# Reading a nanobody interface on ribosomal protein L30e

What does a binder meet on this face of the target? Its most distinctive feature is a tyrosine on a strand: a broad aromatic ring with a polar tip, next to a helix rich in charged side chains. The target is 50S ribosomal protein L30e from a Thermoplasmata archaeon, a component of the large ribosomal subunit.

Target sequence: MNAVDIIRNLSRQGKVLYGADQARKSLERGIEVKLIIMAKNCPKDKREKIEKLAVERKVPIYYYDDTAENLGILCGKPFVVTTLTVLDNGSVDISPLLSGVSNYE

The binder is a nanobody, a single antibody domain that usually grips its target through three loops, CDR1, CDR2 and CDR3.

Starting design, the first current lead: QVQLVESGGGLVQAGGSLRLSCAASGSNLLFLLMGWYRQAPGKQRELVATILFSGGTDYADSVKGRFTISRDNAKNTVYLQMNSLKPEDTAVYYCRHQPAGSRGGVDYWGQGTQVTVSS

Predicted complex (target, then binder):
């Protein structure tokens, strides 16, 4: 299952939060976060803050290789999604996203 | 398999400069956290500098203002510019890929490059 399919399934079957502010707040508050998914054009100041918190909280980040506009479309949302916070993956296997390894092979 | 290869070490006089490079090969890992560590003879390996994907940096107190970490995502390469070098900077310098969490991350170390600073 490729990254696009995994993210789509997470948005439909998982427990997720949308937006950079929700990601930041979740990490600051110490909520258990399984994965952060970040769009290519997330503003640098928001991206850097989330990255630092994710390192401190030992939360992996997957860098989605497309825009926040397209991430929103992928999640079936009528708004731009710069960051997706995965709280619970349910039955969706997220291990391909956790390595940071491209499926380029 | 990811391989991290350091280069740019050598012998330099105190006050001089060196630029270390670390090229990652064999993977399209998109660079959560990269770092430089060093180990002087008879001492434990210590953190020198780290850099986030976004370019945010952090430095050990002993190198602040003298060393600059940077990255080139297009070349999958991280750099350490070392200025105003002192004899106490003499060490083997290692590049490391630090996973942000234990899941899906793999901890990679380079083989190291020797930096020797003479007085």
């Amino acid at each position: 299952m490729n990254a696009v399919d995994i993210i789509r399934n997470l948005s439909r079957q998982g427990k997720v939060l949308y937006g950079a502010d929700q990601a930041r707040k979740s990490l600051e508050r110490g909520i258990e976060v399984k994965l952060i998914i970040m769009a290519k054009n997330c503003p640098k100041d928001k991206r850097e803050k989330i990255e630092k918190l994710a390192v401190e909280r030992k939360v992996p980040i997957y860098y989605y290789d497309d825009t926040a506009e397209n991430l929103g479309i992928l999640c079936g949302k009528p708004f731009v999604v710069t960051t997706l916070t995965v709280l619970d993956n349910g039955s969706v296997d997220i291990s391909p996203l956790l390595s940071g390894v491209s499926n380029y092979e | 398999q990811v391989q991290l290869v350091e280069s740019g070490g050598g012998l330099v006089q105190a006050g001089g400069s060196l630029r270390l490079s670390c090229a990652a090969s064999g993977s399209n890992l998109l660079f959560l956290l990269m770092g430089w560590y060093r180990q002087a003879p008879g001492k434990q390996r210590e953190l020198v500098a780290t850099i986030l994907f976004s370019g945010g940096t952090d430095y050990a107190d002993s190198v602040k203002g003298r060393f600059t970490i940077s990255r080139d995502n297009a070349k999958n390469t991280v750099y350490l510019q070392m200025n105003s070098l002192k004899p106490e900077d003499t060490a083997v310098y290692y590049c490391r890929h630090q996973p942000a969490g234990s899941r899906g991350g793999v901890d990679y170390w380079g083989q190291g490059t020797q930096v020797t600073v003479s007085s």

Residues are numbered sequentially along each chain, not by an antibody scheme. The tyrosine is Y63 of the target. The nearby helix carries K44, R47, E48, E51 and K52, with the small greasy residues A54 and V55 at its end. A second stretch runs from S95 to E105.

How far can the answers be trusted? The structures are predicted, and every verdict on binding is calculated from them; nothing here is measured. The model also finds no trustworthy placement for the starting design, so its contacts cannot be described.

## G104→T

What if G104, a glycine in CDR3 of the binder, becomes threonine, adding a small side chain with a hydroxyl?

Prediction: the mutant is as likely to bind as the current lead, by the model, and the lead stays. Neither version has a reliable pose, so no contact can be compared. The added side chain has no visible benefit or cost, and the contacts cannot say why.

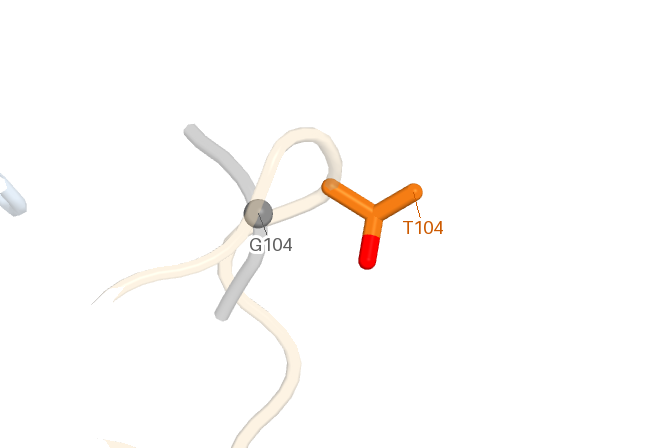
Close-up of G104→T, the old binder laid onto the new pose, with the old side chain gray and the new one orange; no target residue, which would be blue, is close enough to be drawn. The close-ups each come from a single predicted structure, whose polar contacts are dashed; the description keeps to bonds found in a majority of the models.

## F53→D

What if F53 in CDR2, a large aromatic residue, becomes aspartate, which is smaller and negatively charged?

Prediction: the mutant comes out behind, and the current lead is kept. With no dependable pose on either side, the reason must come from chemistry alone. A plausible inference is that this position prefers a greasy surface to a charge.

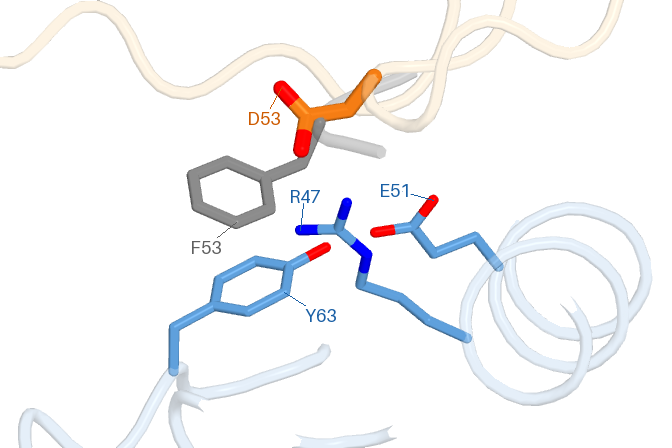
Close-up of F53→D, with target residues R47, E51 and Y63.

## L52→D and R103→Y

What if two loops change at once, with L52 in CDR2 becoming aspartate and R103 in CDR3 becoming tyrosine?

Prediction: this double mutant is less likely to bind, by the model, so the lead is unchanged. One mutation swaps a greasy side chain for an acid, and the other swaps a positive charge for an aromatic ring. Neither can be blamed separately, and without a reliable pose the contacts offer no explanation.

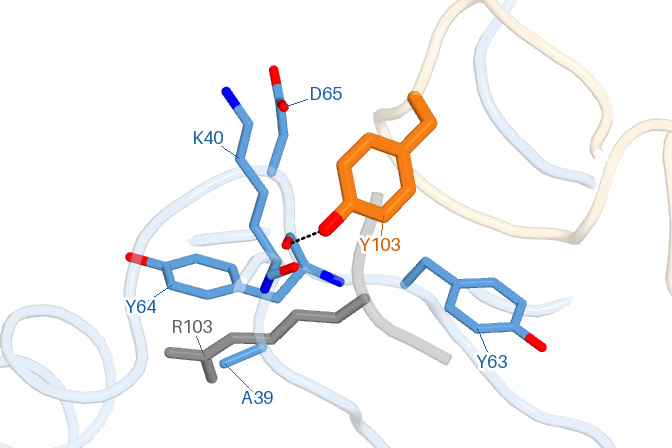
Close-up of R103→Y, the old binder laid onto the new pose, with target residues A39, K40, Y63, Y64 and D65.

## R103→H

What if R103 alone changes, this time to histidine, which is shorter and less strongly basic?

Prediction: the mutant draws level with the current lead, which remains in place. Again no trustworthy contact exists before or after. Histidine keeps some of arginine's polar, basic character, which may be why the change is tolerated, though that is only an inference.

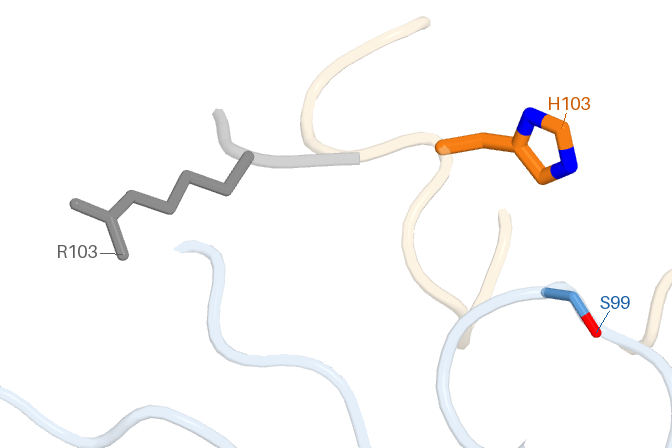
Close-up of R103→H, the old binder laid onto the new pose, with target residue S99.

## F53→H

What if F53 in CDR2 becomes histidine, trading a greasy ring for a smaller, more polar one?

Prediction: the model sees no real difference, and the current lead stays. The pose is unreliable for both versions. Aspartate at this position fell behind while histidine does not, so one inference is that keeping a ring matters more here than keeping it fully greasy.

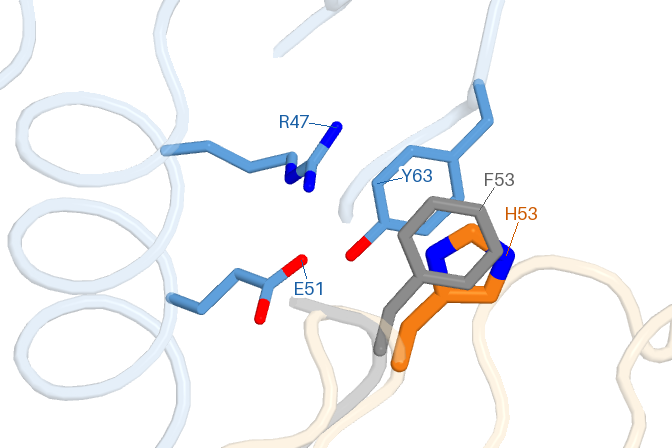
Close-up of F53→H, with target residues R47, E51 and Y63.

## L29→H and S54→Y

What if L29 in CDR1 becomes histidine while S54 in CDR2 becomes tyrosine?

Prediction: the pair comes out behind, and the lead is retained. The first mutation makes a greasy position polar; the second puts a bulky ring where a small hydroxyl side chain stood. Because they arrive together and no dependable pose is available, the loss cannot be assigned to either.

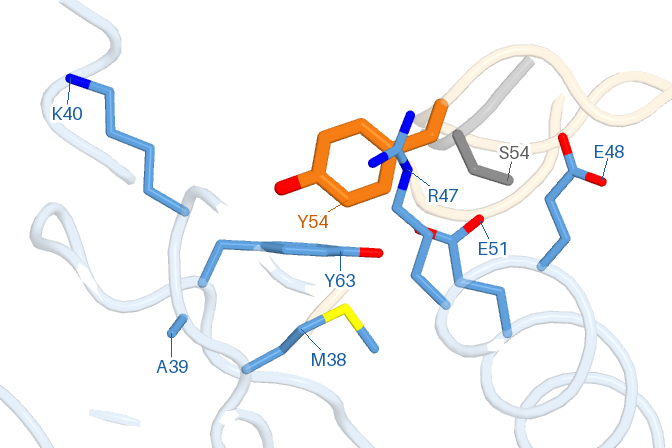
Close-up of S54→Y, with target residues M38, A39, K40, R47, E48, E51 and Y63.

## L29→A and L52→W

What if L29 in CDR1 shrinks to alanine and L52 in CDR2 grows into tryptophan?

Prediction: less likely to bind, by the model, so the current lead does not change. One side chain loses bulk and the other gains a great deal. Both stay largely greasy, so a simple loss of hydrophobic character does not account for the result, and no reliable contacts are there to fill the gap.

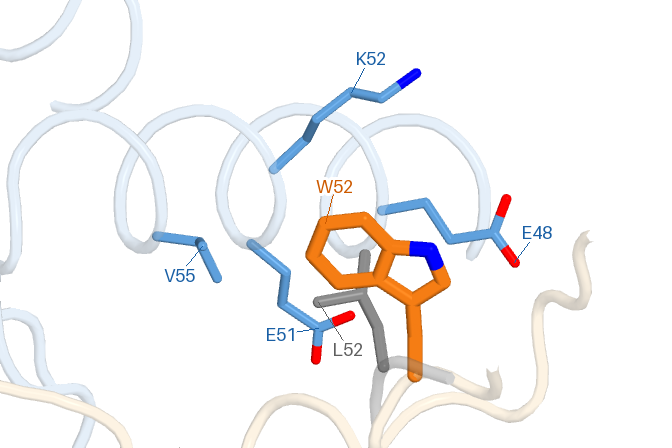
Close-up of L52→W, with target residues E48, E51, K52 and V55.

## L33→R

What if L33, at the end of CDR1, becomes arginine, which is long and positively charged?

Prediction: the mutant falls behind, and the lead stays. This is a single mutation, so the drop belongs to this position, even though no confident contacts show how it arises. The likely inference is that a charge suits this spot less well than leucine's greasy side chain.

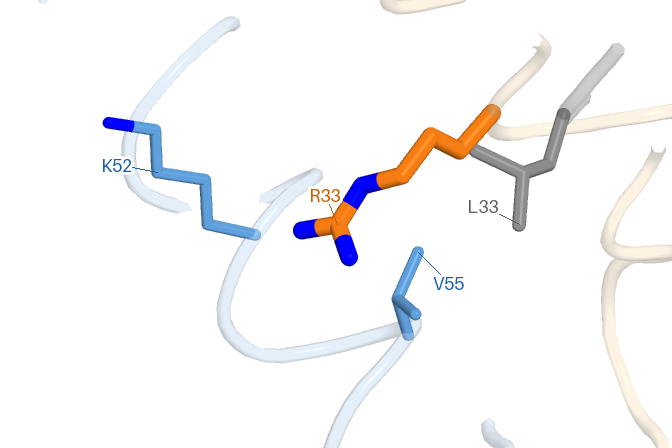
Close-up of L33→R, with target residues K52 and V55.

## L30→I

What if L30 in CDR1 becomes isoleucine, an equally greasy side chain of the same size but branched differently?

Prediction: the mutant comes out far ahead and becomes the new current lead. The model now settles on a confident pose. In it, I30 lies against Y63, V101 and S102 of the target, and its backbone hydrogen-bonds with the backbone of G100. The old pose was unreliable, so there is no fair "before" to compare. These contacts suit a greasy residue, but they do not explain why so subtle a change has so large an effect.

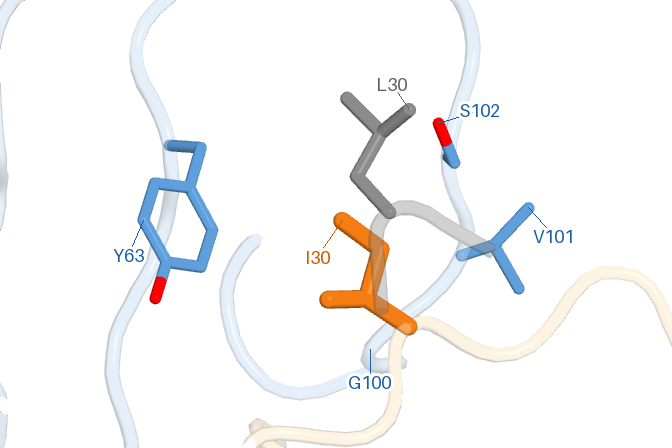
Close-up of L30→I, with target residues Y63, G100, V101 and S102.

## F53→L and Q98→V

What if F53 in CDR2 becomes leucine and Q98 in CDR3 becomes valine, making one greasy residue smaller and one polar residue greasy?

Prediction: about even with the current lead, which is kept. F53 rests against Y63, and L53 still does, while its backbone adds a hydrogen bond to E51. Q98 touches V55 and its side chain hydrogen-bonds to that residue's backbone; V98 has no lasting contact. Elsewhere, L52 leaves E48, and the S102 side chain loses its bond to the L98 backbone. Gains and losses may offset each other, but the pair cannot show which matters.

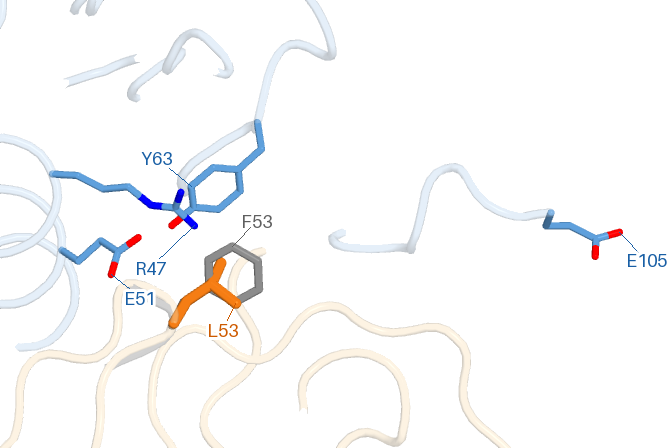
Close-up of F53→L, with target residues R47, E51, Y63 and E105.

## L32→T and L33→E

What if two neighboring leucines in CDR1 turn polar, L32 to threonine and L33 to glutamate?

Prediction: the double mutant is less likely to bind, by the model, and the lead holds. L32 covers E51, A54, V55 and I61. T32 keeps E51 and V55 and gains a hydrogen bond to Y63, but gives up A54 and I61. E33 stays against V55, as L33 does. A100 of the binder gains contact with Y63, while S102 loses its side-chain bond to the L98 backbone. The probable reason is that polar and charged groups are poor partners for this greasy patch, though the two mutations are not separated.

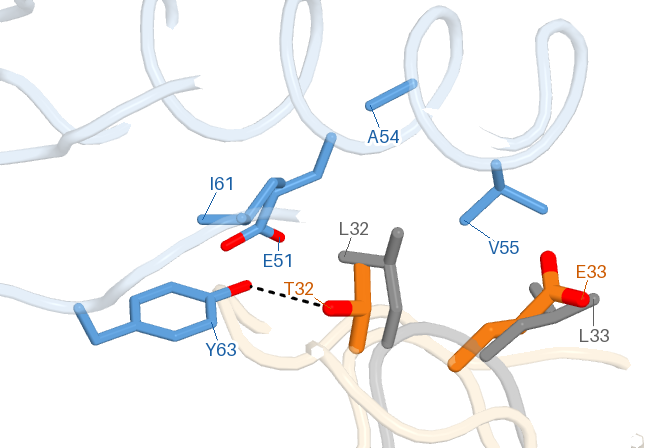
Close-up of L32→T and L33→E, with target residues E51, A54, V55, I61 and Y63.

## I30→W and G101→Y

What if I30 in CDR1 becomes tryptophan and G101 in CDR3 becomes tyrosine, adding a large ring to each loop?

Prediction: far behind, so the current lead remains. W30 keeps Y63 and reaches Y104, but loses V101, S102 and the backbone bond with G100. G101 only grazes P60, L98 and G100, whereas Y101 presses against L98, S99 and G100. The cost appears next door, where S102 loses both its backbone and side-chain hydrogen bonds to the L98 backbone. The added bulk may be forcing the loops out of place, and either ring could be responsible.

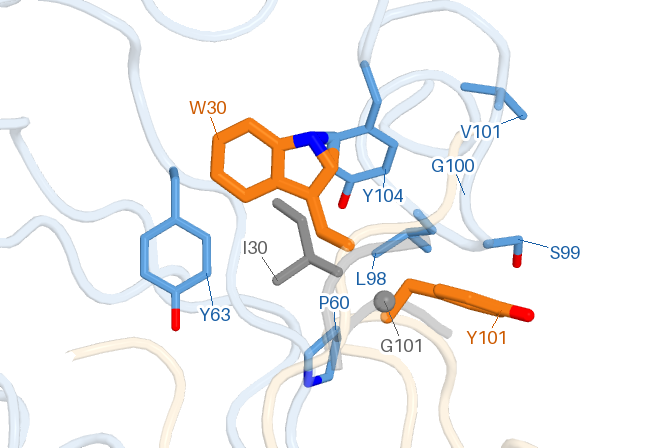
Close-up of I30→W and G101→Y, with target residues P60, Y63, L98, S99, G100, V101 and Y104.

## F53→P and G56→S

What if F53 becomes proline and G56 becomes serine, both in CDR2?

Prediction: the mutant comes out far behind, and the lead is unchanged. F53 rests against Y63, but P53 sits against E51 instead. G56 gives a backbone hydrogen bond to E48; S56 bonds to E48 through its side chain and also lies against it. L33 loses V55 and L52 loses E48. One inference is that proline, without an aromatic ring, is a poor replacement beside Y63, but the serine may share the blame.

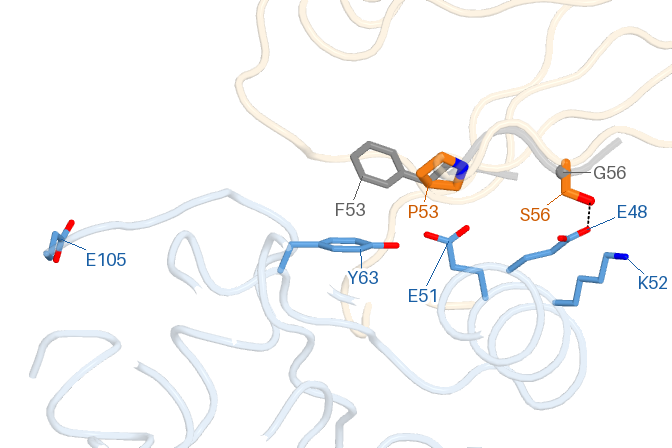
Close-up of F53→P and G56→S, with target residues E48, E51, K52, Y63 and E105.

## S54→K and S102→G

What if S54 in CDR2 becomes lysine and S102 in CDR3 becomes glycine?

Prediction: far less likely to bind, by the model, which leaves the current lead in place. The confident pose disappears. In the lead, S54 touches R47 and hydrogen-bonds to E51 through both its backbone and its side chain. S102 lies against L98 and bonds to its backbone through both backbone and side chain. Glycine has no side chain to make the second of those bonds, which probably contributes, but the lysine's share is unknown.

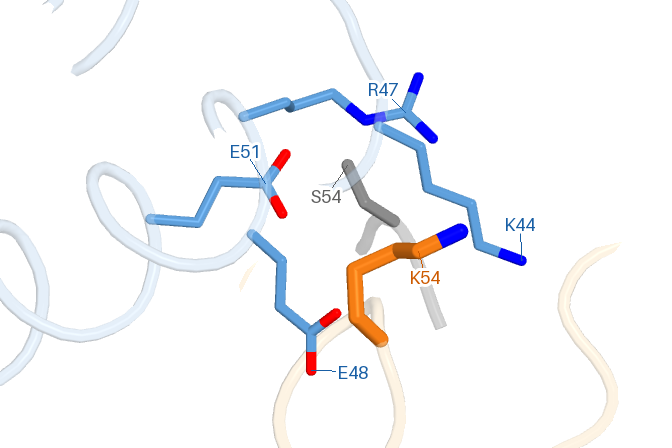
Close-up of S54→K, with target residues K44, R47, E48 and E51.

## L32→M and S102→L

What if L32 in CDR1 becomes methionine, still greasy but more flexible, while S102 in CDR3 becomes leucine?

Prediction: the pair falls behind, and the lead is kept. M32 still covers A54, V55 and I61 but loses E51. L102 has only a faint contact with L98 and S99, and both of serine's hydrogen bonds to L98 are gone. Leucine's side chain cannot form such a bond, which is a likely part of the loss, although the methionine is not cleared.

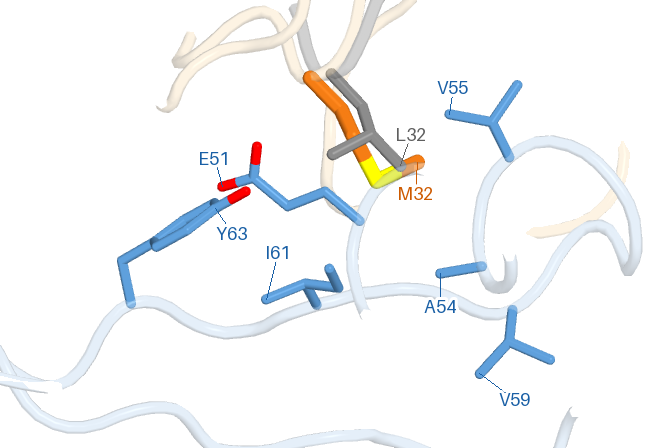
Close-up of L32→M, with target residues E51, A54, V55, V59, I61 and Y63.

## Q98→L and G101→V

What if two CDR3 residues become greasier, Q98 turning into leucine and G101 into valine?

Prediction: far behind the current lead, which stays. No dependable pose survives. Q98 had touched V55 and bonded to its backbone, while G101 had only grazed P60, L98 and G100. Losing the Q98 bond is not a sufficient explanation, because Q98→V also lost it in a mutant that broke even. Suspicion therefore shifts toward added bulk at G101, or toward the combination, without proof.

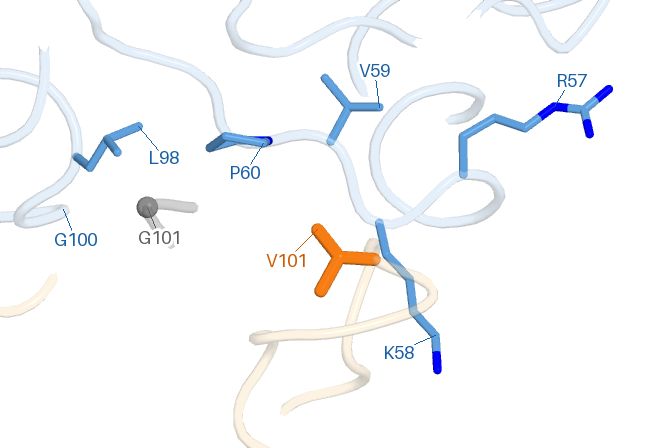
Close-up of G101→V, the variant laid onto the earlier design's pose, with target residues R57, K58, V59, P60, L98 and G100.

## L29→E and D107→S

What if L29 in CDR1 becomes glutamate, and D107 in CDR3 gives up its charge to become serine?

Prediction: the mutant comes out ahead and is the new current lead. L29 lies against G100, whereas E29 hydrogen-bonds to S99. Position 107 has no lasting contact either way. The pose also shifts: P99 now meets V101, A100 meets Y63, and the G101 backbone bonds with that of S99. In exchange, N28 loses V101, and I30 loses S102 and its backbone bond with G100. Glutamate's ability to bond with a polar serine probably helps, but the gain belongs to the pair.

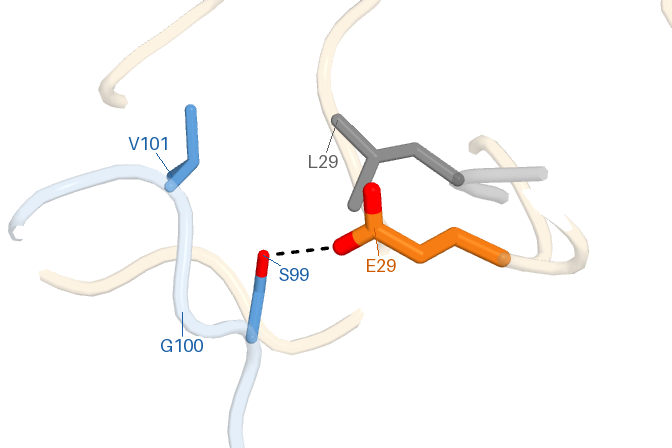
Close-up of L29→E, with target residues S99, G100 and V101.

## Y108→N

What if Y108, near the end of CDR3, becomes asparagine, replacing a large ring with a small polar side chain?

Prediction: far less likely to bind, by the model, so the mutation is not carried forward. Y108 lies against V101, and N108 finds no stable partner. I30 regains its backbone bond with G100, but E29 loses S99, P99 loses V101, and G101 loses its backbone bond with S99. As a single mutation, this ties the drop to position 108. The likely inference is that asparagine is too small and polar to cover V101.

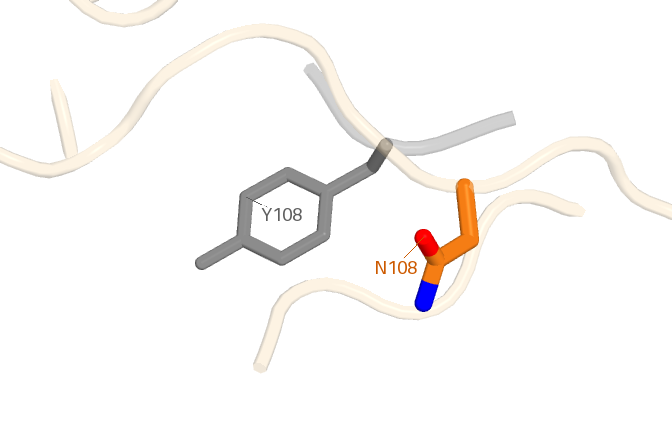
Close-up of Y108→N, the old binder laid onto the new pose; no target residue is close enough to be drawn.

## The overall best

Which design leads at the end? It is the one carrying L30→I, L29→E and D107→S. By the model it is far more likely to bind than the starting design, and its predicted interface is confident.

Final design: QVQLVESGGGLVQAGGSLRLSCAASGSNEIFLLMGWYRQAPGKQRELVATILFSGGTDYADSVKGRFTISRDNAKNTVYLQMNSLKPEDTAVYYCRHQPAGSRGGVSYWGQGTQVTVSS

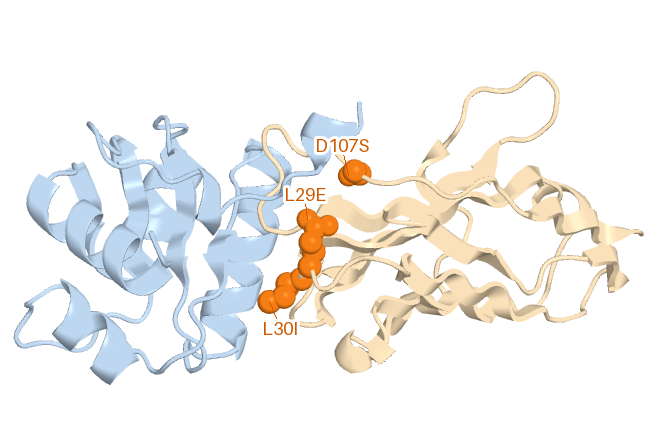
The whole final complex, with the target pale blue, the binder pale orange, and the side chains that differ from the start shown as orange spheres.

## What does this target want from a binder?

The predictions favor greasy side chains in the middle of CDR1. I30 meets Y63, L32 covers E51, V55 and I61, and L33 rests on V55. Arginine at 33 loses ground on its own, and the polar or bulky replacements tried across these positions all sit in losing pairs. At the edge of the loop, E29 can bond to S99, though its benefit is not separated from D107→S.

In CDR2, F53 lies against Y63. Histidine or leucine there breaks even, the latter alongside Q98→V, while aspartate falls behind. Nearby, small S54 bonds to E51, and the G56 backbone bonds to E48. Larger side chains at 54, and serine at 56, appear only in losing pairs, so caution is wiser than a firm rule. The same goes for L52, which lies against E51 and K52.

In CDR3, Y108 is the clearest anchor: it covers V101, and asparagine there is costly. P99 and V106 also touch V101, and A100 meets I61 and Y63. G101 is best left small, since both bulkier versions belong to mutants that fall far behind. Positions 103 and 104 look more forgiving, as R103→H and G104→T change little.

What should be avoided, then? The predictions advise against charges facing the greasy patch around V55, extra bulk where the loops sit close to the target, and the loss of the ring over V101.